# Side-chain variation in a nanobody designed against a bacterial RidA family protein

The target is a bacterial RidA family protein with the sequence: MTTRENISIPNVAEPADPRVGSQCIRKGDLLFISGQIAMDDGELVGPNDPLEQCRQCLRHIETYVSRAGGTLDDVVSLDIFLTDIRYRPAAGQARAEFFNEPGPSATVVGGVDLAFEGLLVEISARAVLS

The starting nanobody, numbered sequentially rather than by an antibody scheme, is: EVQLLESGGGEVQPGGSLRLSCAASGFRVRYASTSWYRQAPGKQREWVSTIYFNGSTKYAESVKGRFTISRDNAKNTLYLQMSSLRAEDTAVYYCAKHRKFSLFNYGFGSDDAYWGQGTLVTVKP

Modelled complex:
């Protein structure tokens, strides 16, 4: 484990300056995925729909893990940020749809400001690849 | 299929005004980030202005205060209102839908986009 590898996917923008950060970094068997938002192909998915926004975030996470050679079973931890804690059931439903038992550990917090009006959900992830 | 059709170009005198239109289909401008670019003869395509899905706007320094990007969500159309036009504004103007967006890159300056065919603006010397 000597160098970090950037993982990119077609529908999420890489930073203009890679020193600012990365969407997804692999180091050895560890994968770190920055907070995903419900933008896909340059468009907001699920306007006013926290469940669909959660799903889109998890679709990005699945794509990153697959690009790195893993599956959703390799995801061990999520941090879930909601603009309103009343969206917590939507986050639970989306997790139940995507993960086999046992699901990843998770922290869910509400009442946060996200980067753009219209975003309801942001989800980061960590994975241990086999 | 994403399509972008520009119109409204033409000849104008220095100091004049034009409004460019970009009719969009295959996506909803209300939920996307879209931009105008331009390409003068013999030059690289350069960014002009962006309107983000939340309605915020940004402008290249060379057009700030003279150009206004806007959209009509009901007509699914992007606009560029140009005023105080100068000879150096002569170019083919393109609208673009950004394909990528992230918290690290809002699509500003990105070349990875869907493009229209362009509309020519000529500012007479």
């Amino acid at each position: 484990m000597t160098t970090r590898e950037n993982i990119s996917i077609p529908n999420v923008a890489e930073p203009a300056d890679p020193r600012v950060g990365s969407q997804c970094i692999r180091k050895g068997d560890l994968l770190f995925i920055s907070g995903q938002i419900a933008m896909d192909d340059g468009e907001l998915v699920g306007p006013n729909d926290p469940l669909e926004q959660c799903r889109q975030c998890l679709r990005h996470i699945e794509t990153y893990v697959s690009r790195a050679g893993g599956t959703l079973d390799d995801v061990v931890s999520l941090d879930i940020f909601l603009t309103d804690i009343r969206y917590r059931p939507a986050a639970g439903q989306a997790r139940a749809e995507f993960f086999n038992e046992p699901g990843p550990s998770a922290t869910v917090v509400g009442g946060v400001d996200l980067a753009f009006e219209g975003l309801l959900v942001e989800i980061s992830a960590r994975a241990v690849l086999s | 299929e994403v399509q972008l059709l520009e119109s409204g170009g033409g000849e104008v005198q220095p100091g004049g005004s034009l409004r460019l239109s970009c009719a969009a289909s295959g996506f909803r401008v209300r939920y996307a980030s879209t931009s105008w670019y331009r390409q003068a003869p013999g030059k690289q395509r350069e960014w002009v202005s962006t309107i983000y899905f939340n309605g915020s706007t940004k402008y290249a320094e060379s057009v700030k205060g003279r150009f206004t990007i806007s959209r009509d969500n009901a007509k699914n159309t992007l606009y560029l209102q140009m005023s105080s036009l100068r000879a150096e504004d002569t170019a083919v103007y393109y609208c673009a839908k950004h394909r990528k967006f992230s918290l690290f890159n809002y699509g500003f300056g990105s070349d990875d986009a869907y493009w229209g065919q362009g509309t020519l603006v000529t500012v007479k010397p």

All structures and outcomes described here are computed predictions, and none has been tested by experiment.

1. Y52I, in CDR2, is expected to strengthen the complex relative to the starting nanobody, and this variant becomes the working design. The tyrosine makes no consistent contact with the target, whereas the isoleucine rests against target F116. Elsewhere, binder N54 and K97 gain packing against target E117 and E43, respectively, and binder F101 forms a backbone hydrogen bond with target A13, while binder F104 loses target S22 and S34. A compact hydrophobic side chain may help the surrounding loops settle.

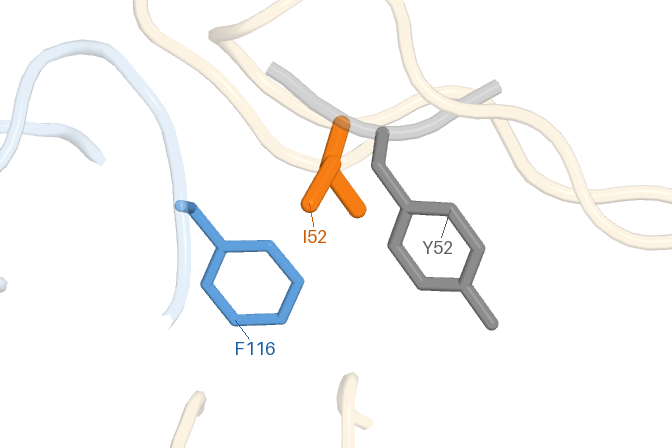
The Y52I mutation beside target F116, with the old side chain in gray, the new one in orange and the target in blue. These views use one predicted model apiece and draw its polar contacts as dashes; the text goes by what most predictions agree on, which may be fewer bonds.

2. S102L, in CDR3, is predicted to bind far more loosely than the working design and is set aside. The serine lies against target A13 and hydrogen bonds to its backbone. With leucine, the nanobody cannot be placed reliably on the target, so there are no new contacts to interpret. Plausibly, the position needs a small polar residue, and leucine both removes the hydroxyl and adds bulk.

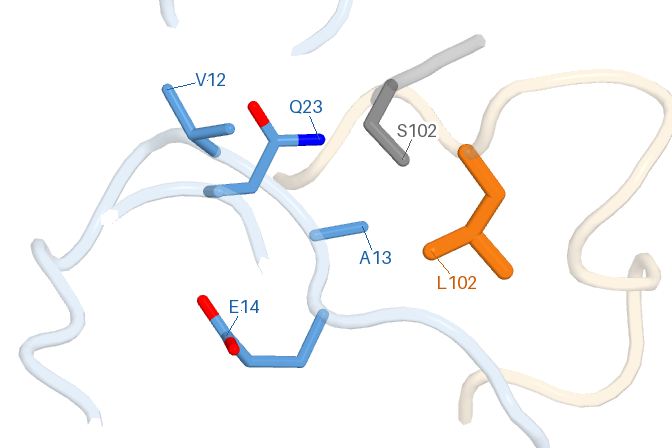
S102L overlaid on the earlier design's pose, with target V12, A13, E14 and Q23.

3. Modelling places Y106H, in CDR3, about level with the working design, which keeps its tyrosine. Both side chains lie against target F116. Histidine is smaller and more polar, but its flat ring seems to serve this contact about equally well, suggesting that the tyrosine hydroxyl contributes little.

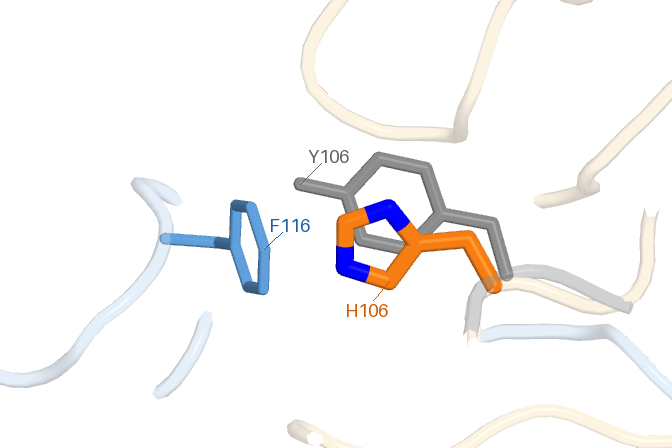
Y106H in the binder, shown next to target F116.

4. F53Y, in CDR2, is expected to weaken the complex greatly and is not retained. The phenylalanine sits among target M39, L44, F116 and L119, a wholly hydrophobic group, while the tyrosine variant yields no dependable binding arrangement. Since the two residues differ only by a hydroxyl, a reasonable inference is that this patch accommodates the added polar group poorly.

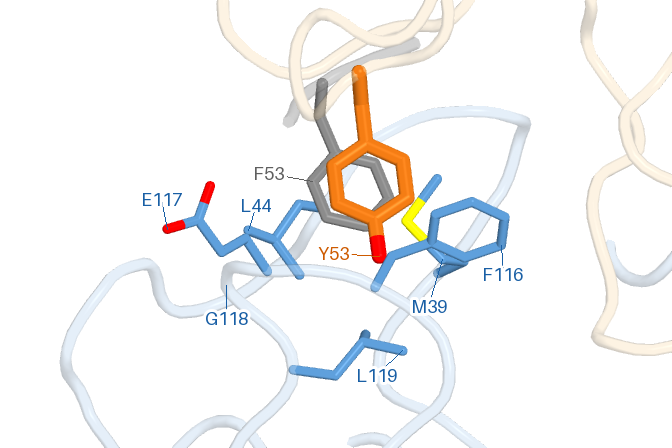
F53Y among target M39, L44, F116 and L119.

5. Y106W is predicted to bind more tightly than the working design and is carried forward alongside Y52I. Like tyrosine and histidine at this CDR3 position, tryptophan contacts target F116, so the identity of its partner does not explain the gain. Its larger, fused ring system may cover more hydrophobic surface than either single ring can.

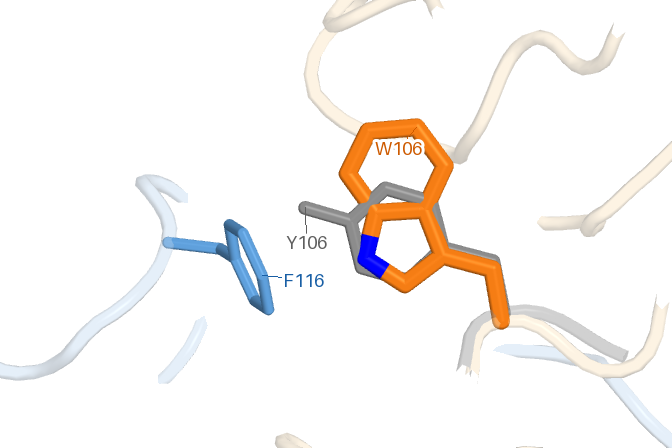
Y106W in the binder, shown with target F116.

6. Modelling ranks N54D, in CDR2, above the working design, which now becomes Y52I/N54D/Y106W. Aspartate preserves the asparagine's packing against target F116 and E117 and adds a hydrogen bond to the E117 backbone. A carboxylate is a good acceptor for a backbone NH, which may outweigh the cost of approaching an acidic residue. In CDR3, binder F101 also gains a backbone hydrogen bond with target N11.

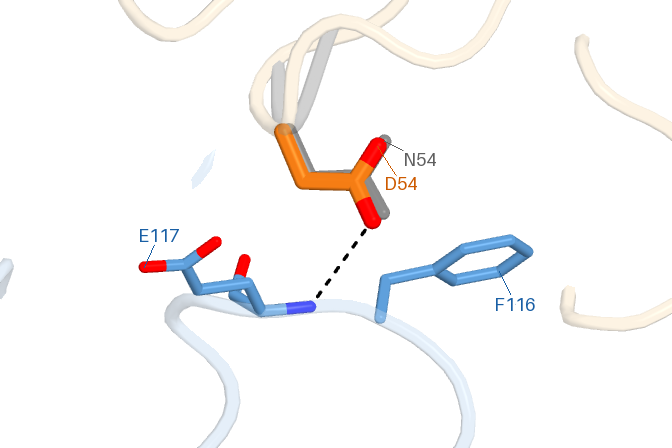
N54D beside target F116 and E117.

7. N105F, in CDR3, is expected to weaken the complex, so the asparagine stays. It contacts target A13 and hydrogen bonds to the backbone of target E14. Phenylalanine keeps the first contact and reaches target A16, but its ring cannot supply the hydrogen bond, and the bond between binder F101 and target N11 also disappears. The added nonpolar contact apparently fails to repay these polar losses.

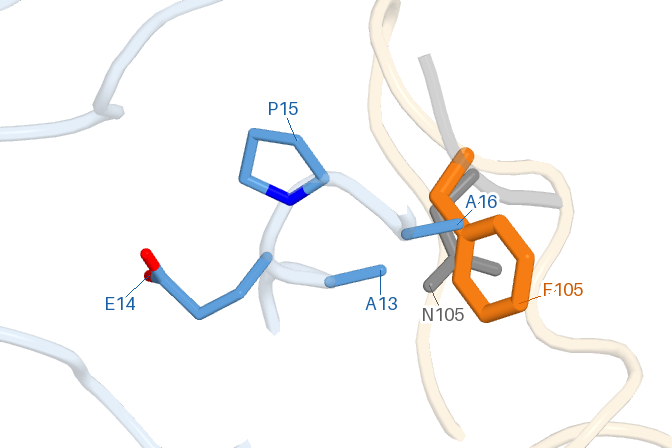
N105F alongside target A13, E14, P15 and A16.

8. D54Y is predicted to give looser binding than the working design and is dropped. Tyrosine still touches target E117 and extends to target L44 and G118, but it gives up the aspartate's contact with target F116 and its hydrogen bond to the E117 backbone. Of the three residues examined here, only aspartate makes that bond, which may be why it ranks above both asparagine and tyrosine.

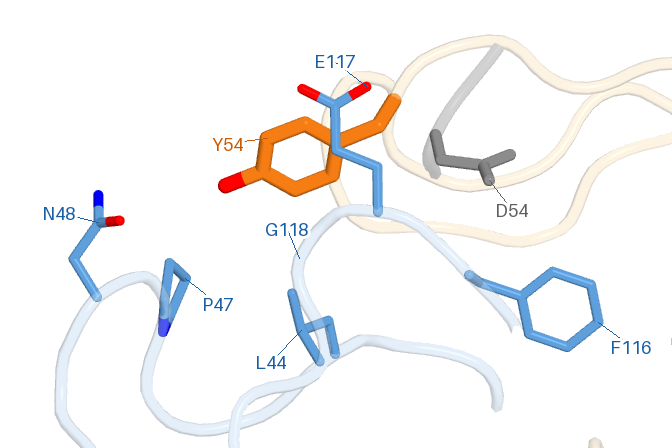
D54Y with nearby target residues, including L44, F116, E117 and G118.

9. The prediction for F53V falls below the working design, and phenylalanine is kept. Valine retains contact with target F116 but no longer reaches target M39, L44 or L119. The losses extend to the backbone hydrogen bond between binder S33 and target G42, the packing of binder I52 against target F116, and the bond from binder D54 to target E117. Although binder F104 regains target S22, the pattern suggests that the large ring both fills the hydrophobic patch and positions its neighbours.

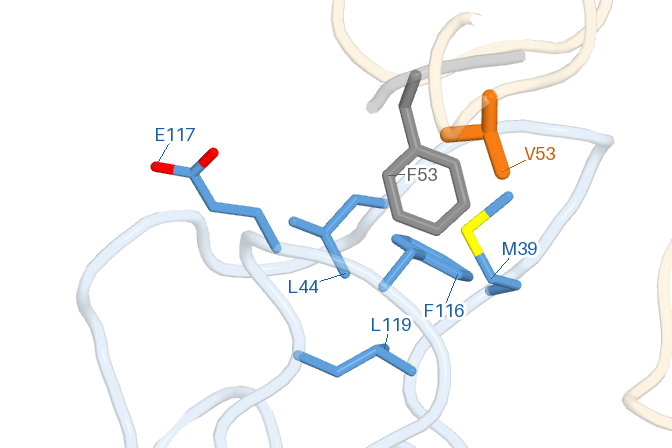
F53V with target M39, L44, F116 and L119.

10. F53Y, now in a background containing N54D/Y106W, is again expected to weaken the complex greatly and is rejected. This time the contacts can be examined: tyrosine keeps the phenylalanine's hydrophobic partners and adds a hydrogen bond to the backbone of target E117, while binder F101 loses its bond with target N11. These changes do not explain so large a penalty. Burying the hydroxyl may cost more than its new hydrogen bond returns.

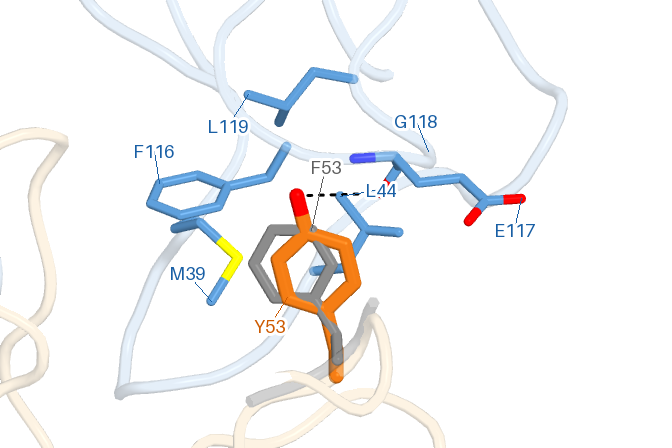
F53Y shown with target M39, L44, F116, E117, G118 and L119.

11. I52M is predicted to bind much more loosely than the working design, so isoleucine remains. Methionine fails to maintain the isoleucine's contact with target F116, and binder K100 and F101 both lose their interactions with target N11. Tyrosine likewise lacks a stable contact from this position. Hydrophobicity alone therefore seems insufficient, and the short, branched shape of isoleucine may be what suits the site.

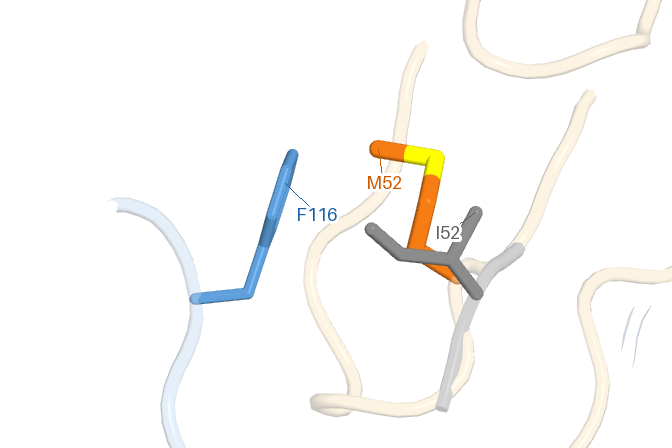
I52M in the binder, next to target F116.

12. Modelling places F27K, in CDR1, below the working design, and the mutation is not adopted. Phenylalanine only grazes target E43, whereas lysine packs against it. A positive charge looks suitable for this acidic loop, yet binder K97 loses its salt bridge with target D41, and binder F101 its bond with target N11. The new lysine may disturb an existing arrangement of charges, or the ring it replaces may help support CDR1.

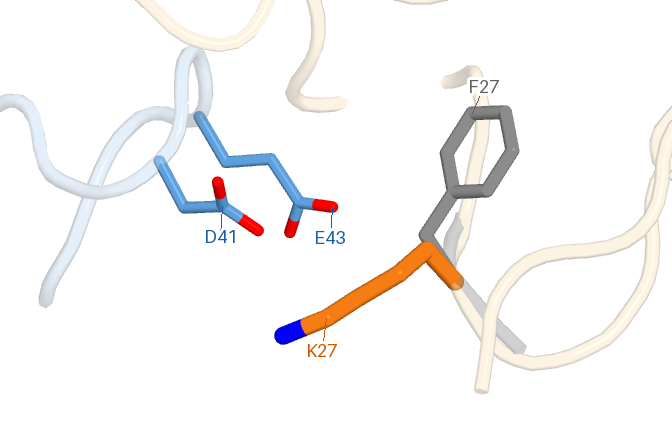
F27K near target D41 and E43.

13. R99Y, in CDR3, is expected to weaken the complex and is discarded. Arginine forms a salt bridge with target D41, while its backbone hydrogen bonds to that of target G42. Tyrosine preserves the backbone bond but merely rests against the aspartate, and the bond between binder F101 and target N11 is again absent. Loss of the charge pair is the most direct explanation.

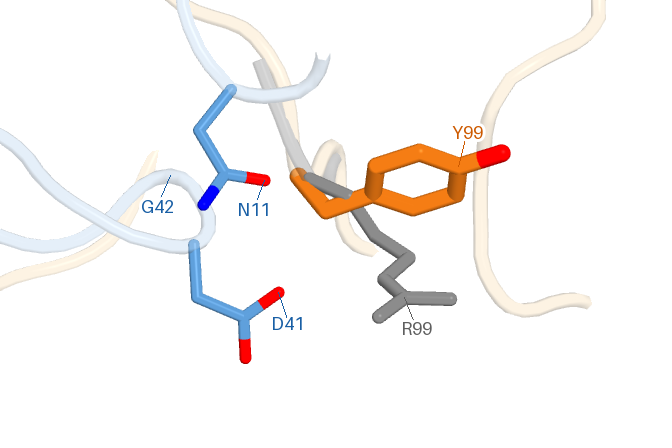
R99Y with target N11, D41 and G42.

14. R99F is also predicted to bind more loosely than the working design, which retains arginine. Phenylalanine keeps the backbone bond with target G42 and replaces the salt bridge to target D41 with simple packing. Hydrogen bonds from binder Y114 to target D41 and from binder F101 to target N11 are lost too. Together, the two aromatic variants suggest that bulk cannot substitute for positive charge here.

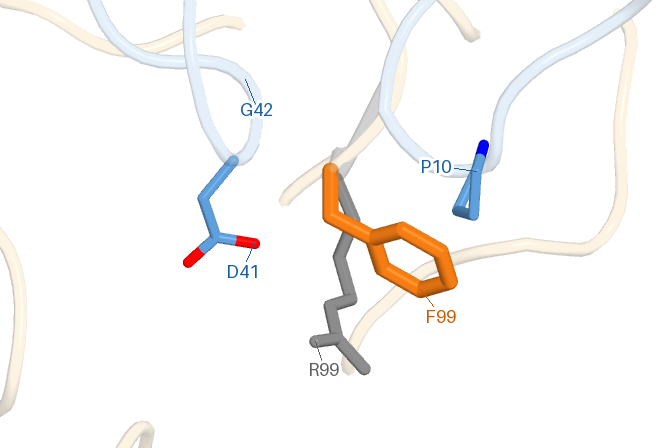
R99F with target P10, D41 and G42.

15. Modelling ranks S33Y, in CDR1, far below the working design, and serine is retained. Both residues make the backbone hydrogen bond with target G42, so the differences appear in CDR3. Binder S102 gains a hydrogen bond to target Q23, binder F104 touches target S22, binder N105 shifts its packing from target A13 to P15, and binder F101 loses its bond with target N11. These exchanges do not clearly account for the size of the drop, though a bulky ring may crowd CDR3 out of its preferred position.

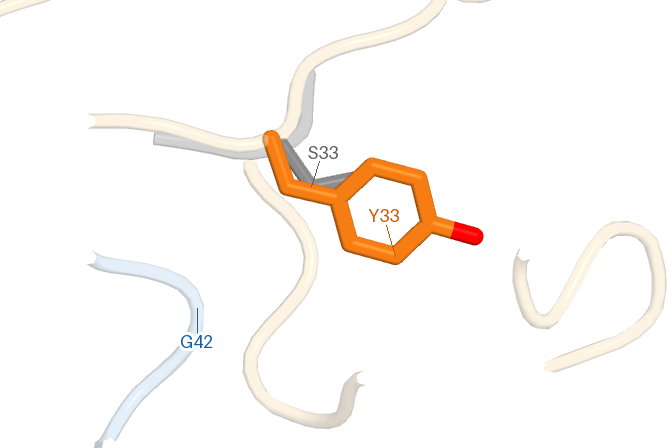
S33Y in the binder, beside target G42.

16. Y31F, in CDR1, is expected to leave the strength of the complex essentially unchanged, and the working design stays as it is. Phenylalanine reproduces the tyrosine's packing against target L44 and P47, as well as its backbone hydrogen bond with L44. The hydroxyl thus appears dispensable against these nonpolar side chains.

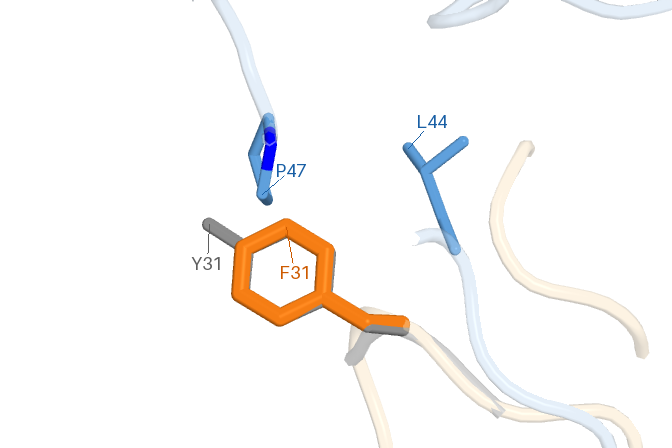
Y31F next to target L44 and P47.

17. Y31M is practically indistinguishable from the working design in predicted binding and is not carried forward. Methionine makes the same contacts with target L44 and P47 as tyrosine, including the backbone hydrogen bond with L44. Even an aromatic ring therefore seems unnecessary, as a flexible hydrophobic chain serves the same surface.

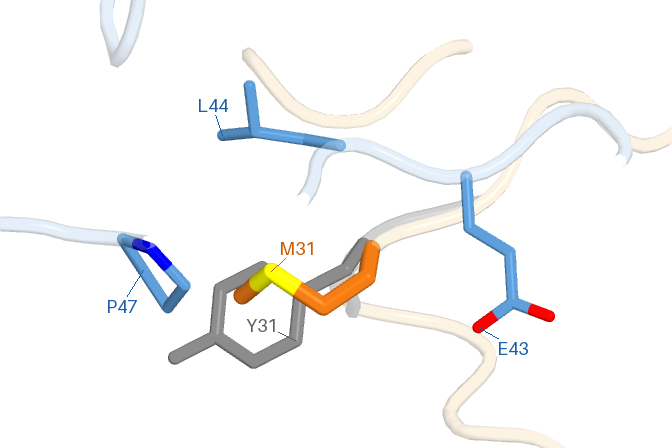
Y31M with target E43, L44 and P47.

18. Modelling puts L103S, in CDR3, roughly level with the working design, so leucine stays. Leucine lies against target I37 and F116, whereas serine makes only glancing contact with target I37, A115 and F116. The reduced packing carries no evident penalty, which the contacts do not explain. Binder F101, which also covers target I37 and F116, may make the leucine partly redundant.

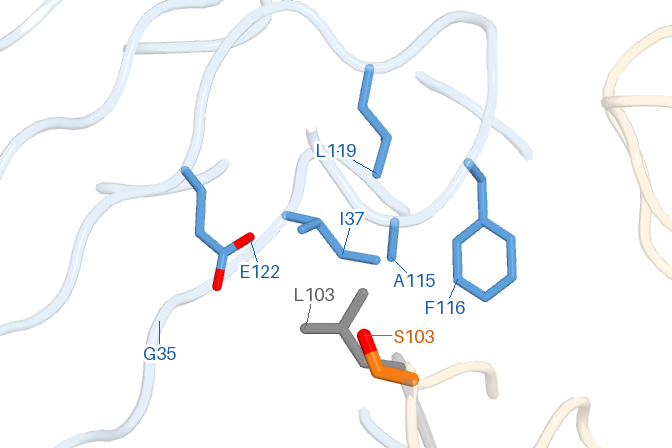
L103S with surrounding target residues, including I37, A115 and F116.

The best design overall is Y52I/N54D/Y106W, from variant 6. It is predicted to bind far better than the starting nanobody, and its interface is modelled with confidence.

Its sequence is: EVQLLESGGGEVQPGGSLRLSCAASGFRVRYASTSWYRQAPGKQREWVSTIIFDGSTKYAESVKGRFTISRDNAKNTLYLQMSSLRAEDTAVYYCAKHRKFSLFNWGFGSDDAYWGQGTLVTVKP

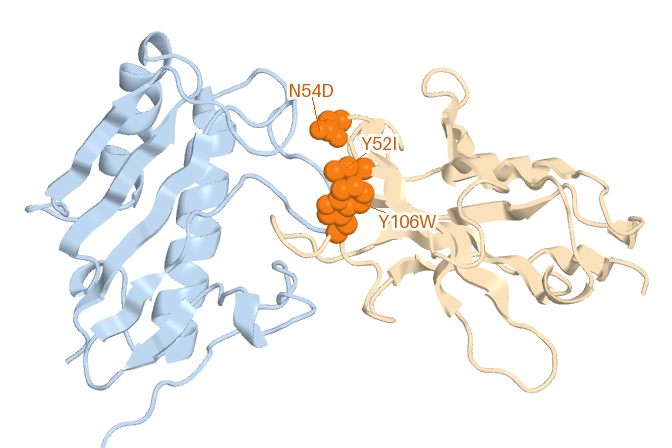
The whole final complex, with the target in pale blue, the binder in pale orange and the side chains that differ from the start as orange spheres.

The predictions favor a binder that surrounds target F116 and the adjoining I37, M39, L44 and L119 with well-fitted hydrophobic side chains. Among the binder residues compared, this means a branched isoleucine at 52, a phenylalanine at 53 and a broad tryptophan at 106. Binder F101 shares this surface, although no variant tests its contribution. At the edge of the patch, aspartate is preferred at binder position 54, probably because it hydrogen bonds to the backbone of target E117.

Along the neighbouring target loops, the predictions favor specific polar partners. The acidic loop containing target D41 and E43 is met by positively charged binder K97 and R99, with a further hydrogen bond from binder Y114. The backbone of target A13 and E14 is served by small hydrogen-bonding side chains, binder S102 and N105. There is more freedom at binder position 31, which accepts tyrosine, phenylalanine or methionine, and at 103, which accepts leucine or serine.

The binder changes most strongly disfavored are bulky replacements for S33 or S102, a hydroxyl on F53 and methionine in place of I52. The predictions also argue against shrinking F53, introducing lysine at 27, and exchanging the polar interactions of D54, R99 or N105 for aromatic packing.